The binder covered a patch of strands and loops on a DUF1801 domain-containing protein from Agromyces mariniharenae, where exposed methionines and aromatic rings lay beside polar and charged side chains.

Target sequence: MGEMSDYIAGLEEPERDLIERIRARAVSLVPEAVEGVSYGMPALRYRDSPLLSLMSTKDHIGLYPFSPEVVSSVQGELEGWSWSKGTIRFTPEHPLPESLVDRIILLRRDQIDAAKKR

Starting minibinder, 72 residues: MESKEARLLKRFFSYFEKLIDIIFNDPEANKKKLRKIYKKLKKVYKKLKDNRHIRKFDQYFLQFLKEFLKEN

The two are predicted to dock like this:
Amino acid sequence: MGEMSDYIAGLEEPERDLIERIRARAVSLVPEAVEGVSYGMPALRYRDSPLLSLMSTKDHIGLYPFSPEVVSSVQGELEGWSWSKGTIRFTPEHPLPESLVDRIILLRRDQIDAAKKR
Amino acid sequence: MESKEARLLKRFFSYFEKLIDIIFNDPEANKKKLRKIYKKLKKVYKKLKDNRHIRKFDQYFLQFLKEFLKEN
């Protein structure tokens, strides 16, 4: 059982189910990703770099792609959602579209691959 | 009517996300700001330490910040 799965297991519904579905989708898209801790956050890690974290904050779910550049790349699709340089915020009642979540994950994966050169 | 615990949780997560924004953007250039916000986060944490969702932050995030700010 990994650190991100352990964090998710302690959450209340409906946040637990939504965050777990995104975690599972991220692993499906990036099978090499492993659970760990990054910057003190339960996270998926890819090629020794942080890929994705999600956390419930009671007011919202925070999605943390560990990259201001990734957030900036998708900000045109975030009308209706709150965001900042390191955080995209959503709720179970107003979730991010699945295709947008996929794109965020893959942009971060591609950024990590580019930084590793091969 | 919002409870005292709910207000404190909102403050805690507000500080958490401000710290996250600095950590992912330029943490070394902003260490003084990190220290200021970390001190505020700890004060709110003390009032919430028995909350089960906040106890996981003590294990990971607060420990990370303590080490990061001490070791420069």

Every structure and binding effect here was computed, not measured. The binder's helix 1 ran across target Met41, Met55 and Tyr64, while helix 3 lay against the target loop carrying Tyr39 and Gly40. Each candidate was made from the best design so far.

## Candidate 1: F13N+F64Y

Binder Phe13 in helix 1 rested on target Thr57, and Phe64 in helix 3 on target Tyr39. In predicted binding, F13N+F64Y was far inferior to the starting design. No reliable bound arrangement emerged. Either mutation could have disturbed the packing, and neither was kept.

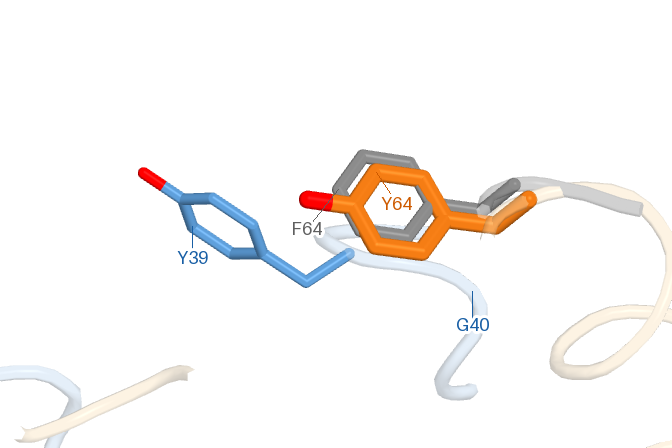
F64Y near target Tyr39 and Gly40, with the old side chain gray, the new one orange and target residues blue. Here and below, any dashes link polar atoms that lie close in one sampled model; the description keeps to bonds found in a majority of the models.

## Candidate 2: I23L+R55S

Binder Ile23 in helix 1 touched target Tyr39, while loop residue Arg55 had no steady partner. Carrying I23L+R55S, the design was predicted to bind more strongly and became the best design so far. Leu23 kept the Tyr39 contact and Ser55 met target Tyr7, while binder Phe24 gained target Gly86 and binder Phe57 gained target Glu3. A smaller loop residue may have allowed closer seating, though the two mutations were not separated.

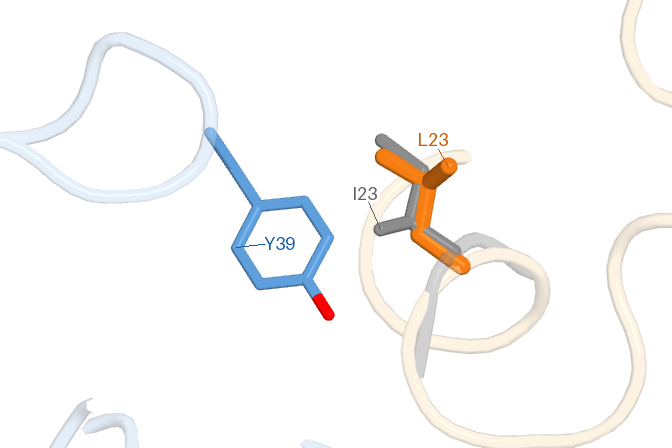
I23L beside target Tyr39.

## Candidate 3: D21M+R52E

Binder Asp21 in helix 1 hydrogen-bonded to target Ser84 and the Gly86 backbone, and loop residue Arg52 formed a salt bridge with target Glu12. Predicted affinity was severely compromised by D21M+R52E, and the binder could not be placed with confidence. Methionine probably could not replace those hydrogen bonds, and Glu52 would have faced a like charge.

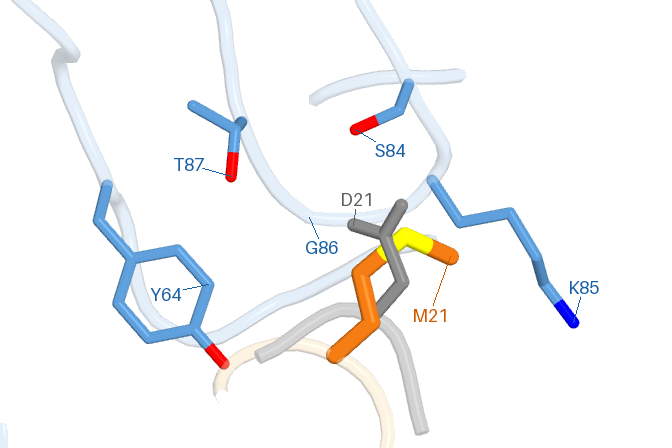
D21M with target Ser84, Lys85, Gly86 and Thr87.

## Candidate 4: S55M+F57L

Binder Ser55 touched target Tyr7, and Phe57 in helix 3 lay against target Glu3, Tyr7 and Pro42. For modelled binding, S55M+F57L was inferior to the best design so far. Met55 only grazed target Gly10, and Leu57 moved to target Met55. Helix 3 gained contacts with target Val37 and Gly40, apparently too little to offset those lost around Tyr7.

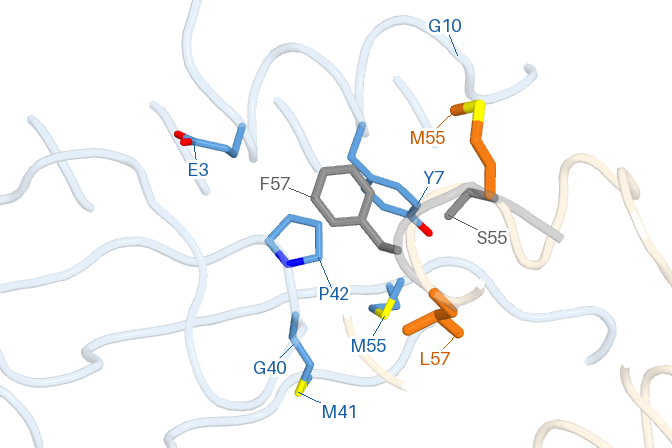
S55M+F57L among target Glu3, Tyr7, Gly10, Pro42 and Met55.

## Candidate 5: I20V

Binder Ile20 in helix 1 sat against target Met41 and Gly86. With I20V, the design was expected to bind about as well as the best design so far, which stayed unchanged. Valine kept Met41 and traded Gly86 for target Tyr64, suggesting that a slightly smaller hydrophobic group could do the same job.

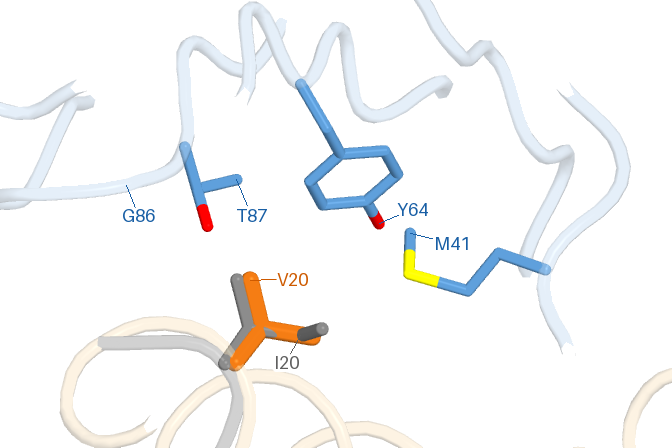
I20V with target Met41, Tyr64 and Gly86.

## Candidate 6: E17Y+D58V

Binder Glu17 in helix 1 hydrogen-bonded to target His60 and Tyr64 and formed a salt bridge with Arg89. Binder Asp58 in helix 3 brushed target Met55. Computed affinity fell sharply with E17Y+D58V, leaving no dependable model of the complex. A bulky, neutral tyrosine plausibly broke the polar network, although Val58 may have contributed.

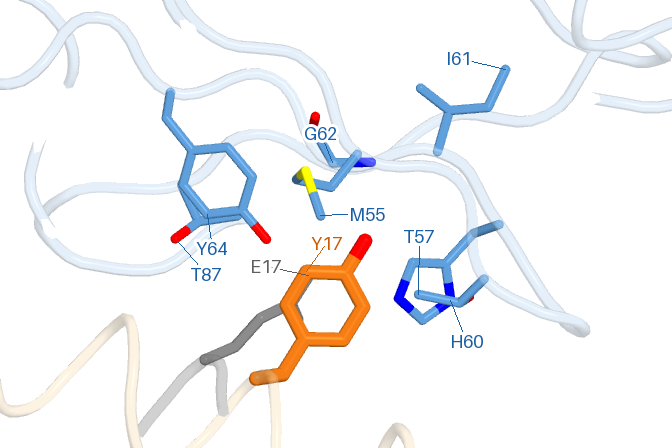
E17Y near target His60, Tyr64 and Thr87.

## Candidate 7: E17R

This mutation reversed the charge of binder Glu17, the partner of target His60, Tyr64 and Arg89. E17R made predicted binding far inferior to that of the best design so far, and no convincing placement was found. Swapping a salt bridge for a positive charge beside Arg89 was the likely cause.

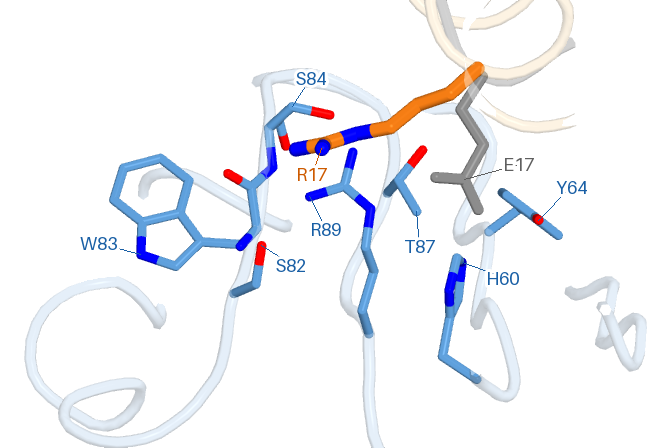
E17R laid onto the earlier design's pose, near target His60, Tyr64 and Arg89.

## Candidate 8: H53R

Binder loop residue His53 leaned on target Lys58. Carrying H53R, the design was predicted to bind much like the best design so far, so the mutation was dropped. Arginine formed a salt bridge with target Glu12 and hydrogen bonds to Ser56 and the Thr57 backbone, while binder Phe24 lost target Pro68. The cost of desolvating and ordering a long side chain may have cancelled the new bonds.

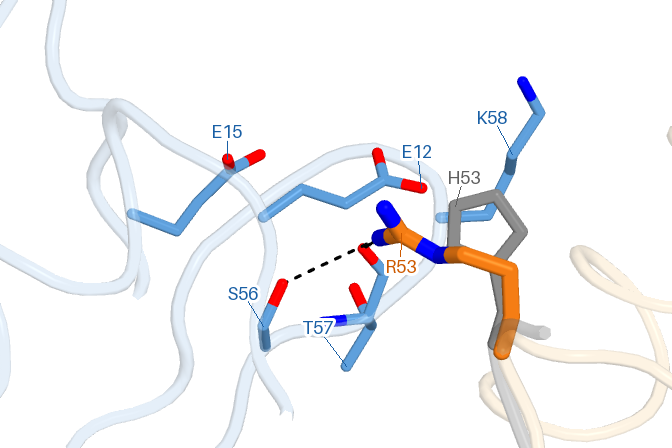
H53R with target Glu12, Ser56, Thr57 and Lys58.

## Candidate 9: E17N+F57M

Binder Glu17 engaged target His60, Tyr64 and Arg89, and binder Phe57 covered target Glu3, Tyr7 and Pro42. Modelled affinity for E17N+F57M was badly compromised, with no trustworthy contacts to inspect. Asparagine is shorter than glutamate and uncharged, so it presumably lost the salt bridge, while methionine gave up the ring's flat packing surface.

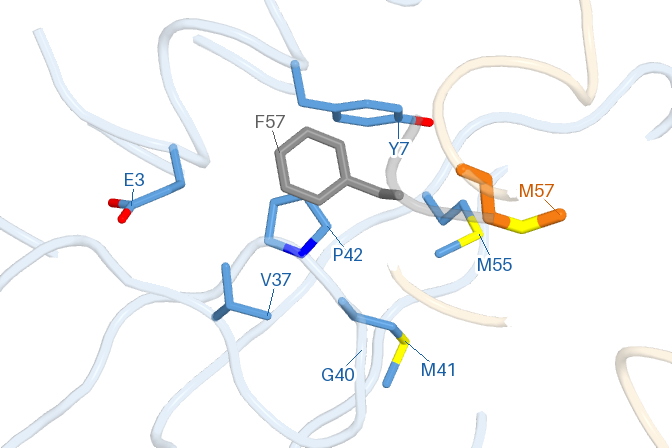
F57M near target Glu3, Tyr7 and Pro42.

## Candidate 10: F13E+Y60E

Binder Phe13 contacted target Thr57, and Tyr60 in helix 3 lay over target Gly40. In computed binding, F13E+Y60E fell far below the best design so far. The binder's position became uncertain. Charged groups were probably poor substitutes for packed rings, though the blame could not be divided.

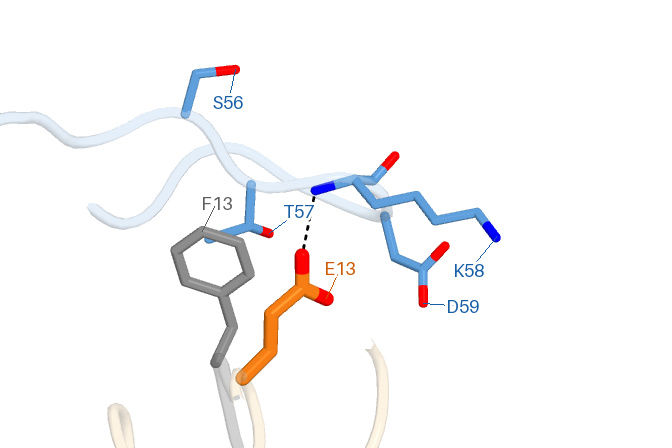
F13E beside target Ser56, Thr57, Lys58 and Asp59.

## Candidate 11: E17D+R52M

Binder Glu17 and Arg52 formed salt bridges with target Arg89 and Glu12, respectively. With E17D+R52M, the design was predicted to be a much weaker binder than the best design so far, and it lacked a reliable docking position. Aspartate kept the charge but may have fallen short of its partners, and methionine could not form the bridge to Glu12.

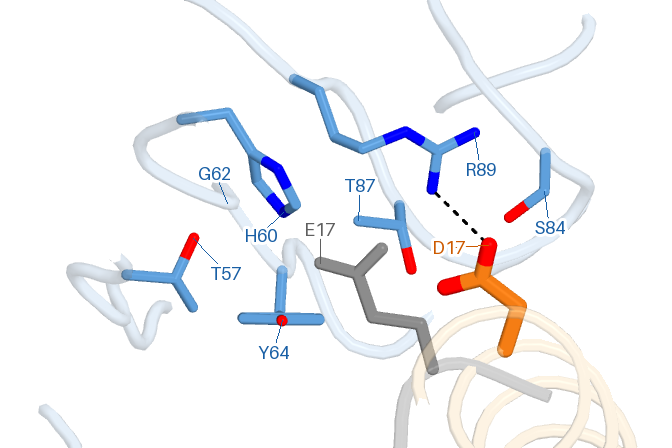
E17D with target His60, Tyr64, Thr87 and Arg89.

## Candidate 12: L23K+F64L

Binder Leu23 and Phe64 both pressed against target Tyr39. Expected affinity dropped steeply with L23K+F64L. The binder shifted, leaving Lys23 without a steady partner and Leu64 on target Val37 and Pro42. New contacts included a salt bridge from binder Lys10 to target Asp59, but binder Phe16, Phe24 and Ser55 each lost packing. Releasing Tyr39 may have let the interface slide.

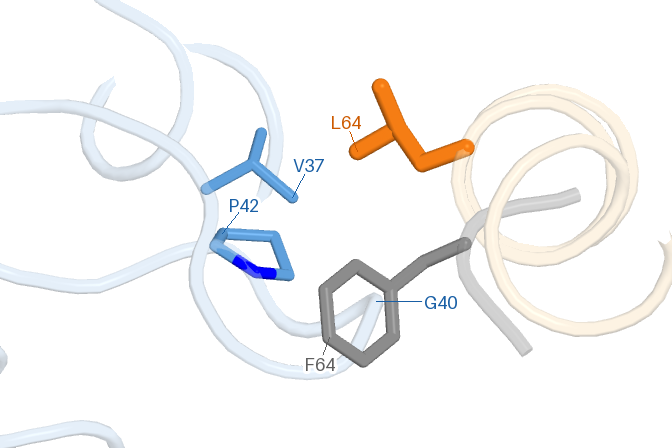
F64L near target Val37, Gly40 and Pro42, with the old binder laid onto the new pose.

## Candidate 13: D21H+S55A

Binder Asp21 held the target loop from Ser84 to Gly86, and binder Ser55 touched target Tyr7. D21H+S55A left predicted binding far inferior to that of the best design so far. No clear binding mode remained. Histidine probably fitted that loop less well than a compact carboxylate, although losing the serine hydroxyl could also have mattered.

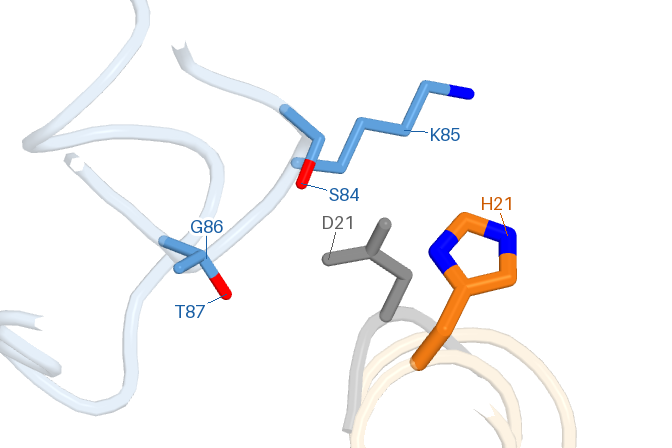
D21H against target Ser84, Lys85, Gly86 and Thr87.

## Candidate 14: K10H+F24Y

In helix 1, binder Lys10 touched target Asp59, and binder Phe24 nestled among target Tyr39, Phe66, Pro68 and Gly86. Carrying K10H+F24Y, the design was modelled as a weaker binder than the best design so far. His10 hydrogen-bonded to Asp59 and Tyr24 kept the same neighbours, so the contacts did not explain the loss.

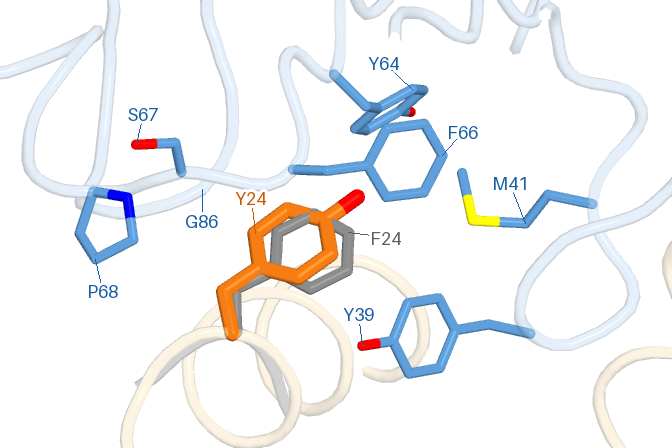
F24Y among target Tyr39, Phe66, Pro68 and Gly86.

## Candidate 15: D21L+F61Y

Binder Asp21 hydrogen-bonded to target Ser84 and Gly86, while Phe61 in helix 3 skimmed target Tyr39, Gly40 and Met41. Predicted affinity for D21L+F61Y was heavily compromised, and the complex could not be modelled reliably. Leucine's side chain cannot hydrogen-bond, which offered a likely reason, but Tyr61 was not tested alone.

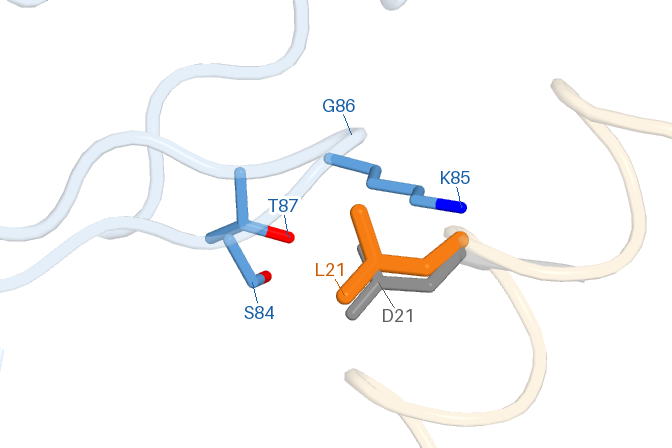
D21L laid onto the earlier design's pose, beside target Ser84, Lys85, Gly86 and Thr87.

## Candidate 16: F64Y

This mutation added a hydroxyl to binder Phe64, which rested on target Tyr39. In modelled binding, F64Y was far inferior to the best design so far. The ring moved to target Glu3, Val37 and Pro42, and the binder shifted, with the same gains and losses elsewhere as in candidate 12. The hydroxyl was perhaps hard to accommodate at the original site, which may also have hurt candidate 1.

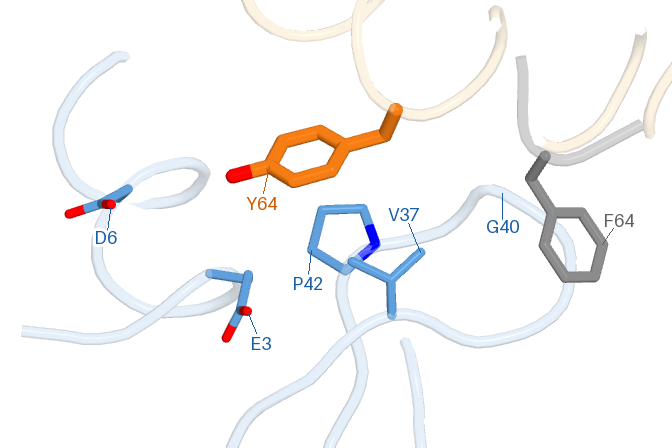
F64Y near target Glu3, Val37 and Pro42, with the old binder laid onto the new pose.

## Candidate 17: F24L+F64G

Binder Phe24 touched target Tyr39, Phe66, Pro68 and Gly86, and binder Phe64 shared Tyr39. With F24L+F64G, the design was expected to bind more weakly than the best design so far. Leu24 kept all but Gly86, whereas Gly64 made no lasting contact. Binder Lys10 and Ile20 gained interactions, but Phe16, Ile20 and Ser55 lost others. Replacing a packed ring with glycine, a poor helix former, plausibly contributed.

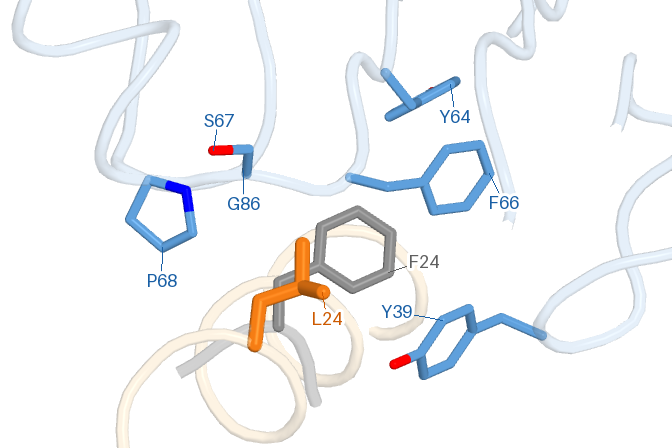
F24L with target Tyr39, Phe66, Pro68 and Gly86.

## Candidate 18: D58N

Binder Asp58 made only glancing contact with target Met55. Predicted affinity improved with D58N, and this became the best design so far. Asn58 still hardly reached Met55, but binder Ile20 gained packing against target Tyr64, and binder Phe61 against target Met41. Removing a charge beside a hydrophobic surface may have helped the helices settle.

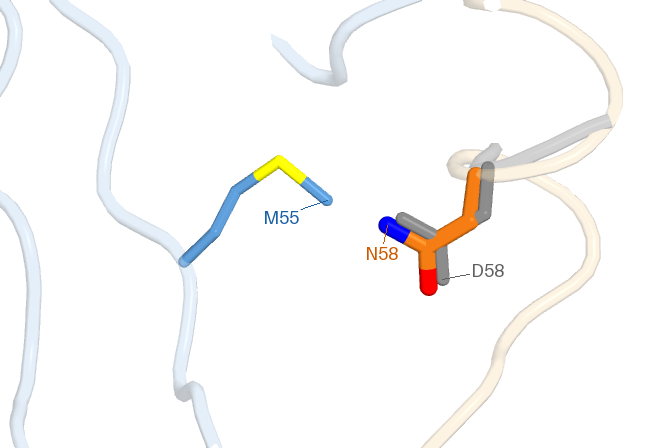
D58N beside target Met55.

## Candidate 19: F24V+F57Y

Binder Phe24 now touched target Tyr39, Phe66 and Gly86, and binder Phe57 lay on target Glu3, Tyr7 and Pro42. In predicted binding, F24V+F57Y was superior to the best design so far, and both mutations were kept. Val24 sat against target Phe66 and Pro68. Tyr57 retained the ring's packing and added hydrogen bonds to target Asp6 and the Glu3 backbone. Binder Asp21 gained a hydrogen bond to target Thr87 and binder Phe61 met target Tyr39, while binder Ile20 lost target Gly86. The new hydroxyl plausibly helped, but neither mutation was isolated.

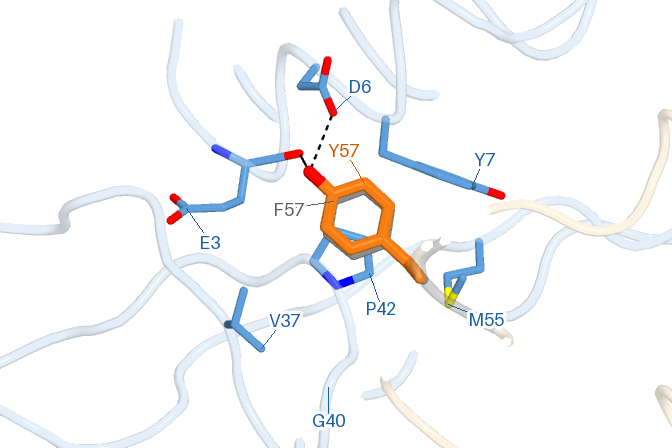
F57Y with target Glu3, Asp6, Tyr7 and Pro42.

## What the predictions favored

Candidate 19 was the best overall. It carried I23L+F24V+R55S+F57Y+D58N and was predicted to bind far better than the start, with a confidently modelled interface.

Final sequence: MESKEARLLKRFFSYFEKLIDILVNDPEANKKKLRKIYKKLKKVYKKLKDNRHISKYNQYFLQFLKEFLKEN

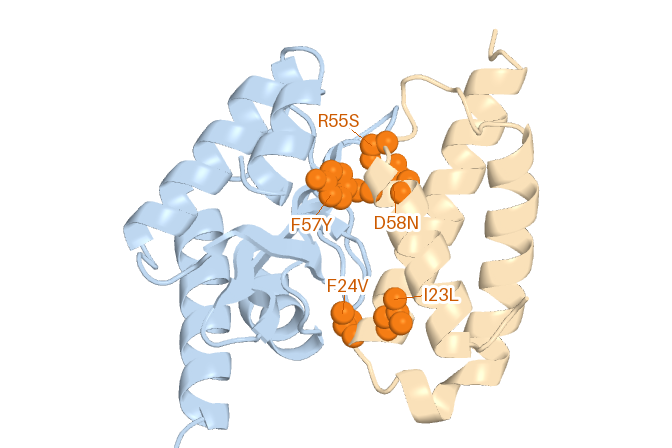
The final complex, with the target pale blue, the binder pale orange and side chains that differ from the start as orange spheres.

On binder helix 1, the predictions favored Glu17 facing target His60, Tyr64 and Arg89, and Asp21 facing the target loop from Ser84 to Thr87. Every candidate that replaced either fared far worse, although only E17R was tested alone. Around them, the favored binder residues were hydrophobic: Phe13, the unvaried Phe16, isoleucine or valine at 20, and Leu23. Position 24 did not need a ring, at least alongside Tyr57.

Further along the binder, the predictions favored Arg52 near target Glu12, a small serine at 55, a tyrosine at 57 that both packed and hydrogen-bonded, neutral asparagine at 58, and rings at 60, 61 and 64. Among these, single mutations supported only Asn58 and Phe64. The changes to avoid were losing either helix 1 carboxylate at 17 or 21, putting charges in place of packed hydrophobic residues, and replacing Phe64 against target Tyr39, even with tyrosine.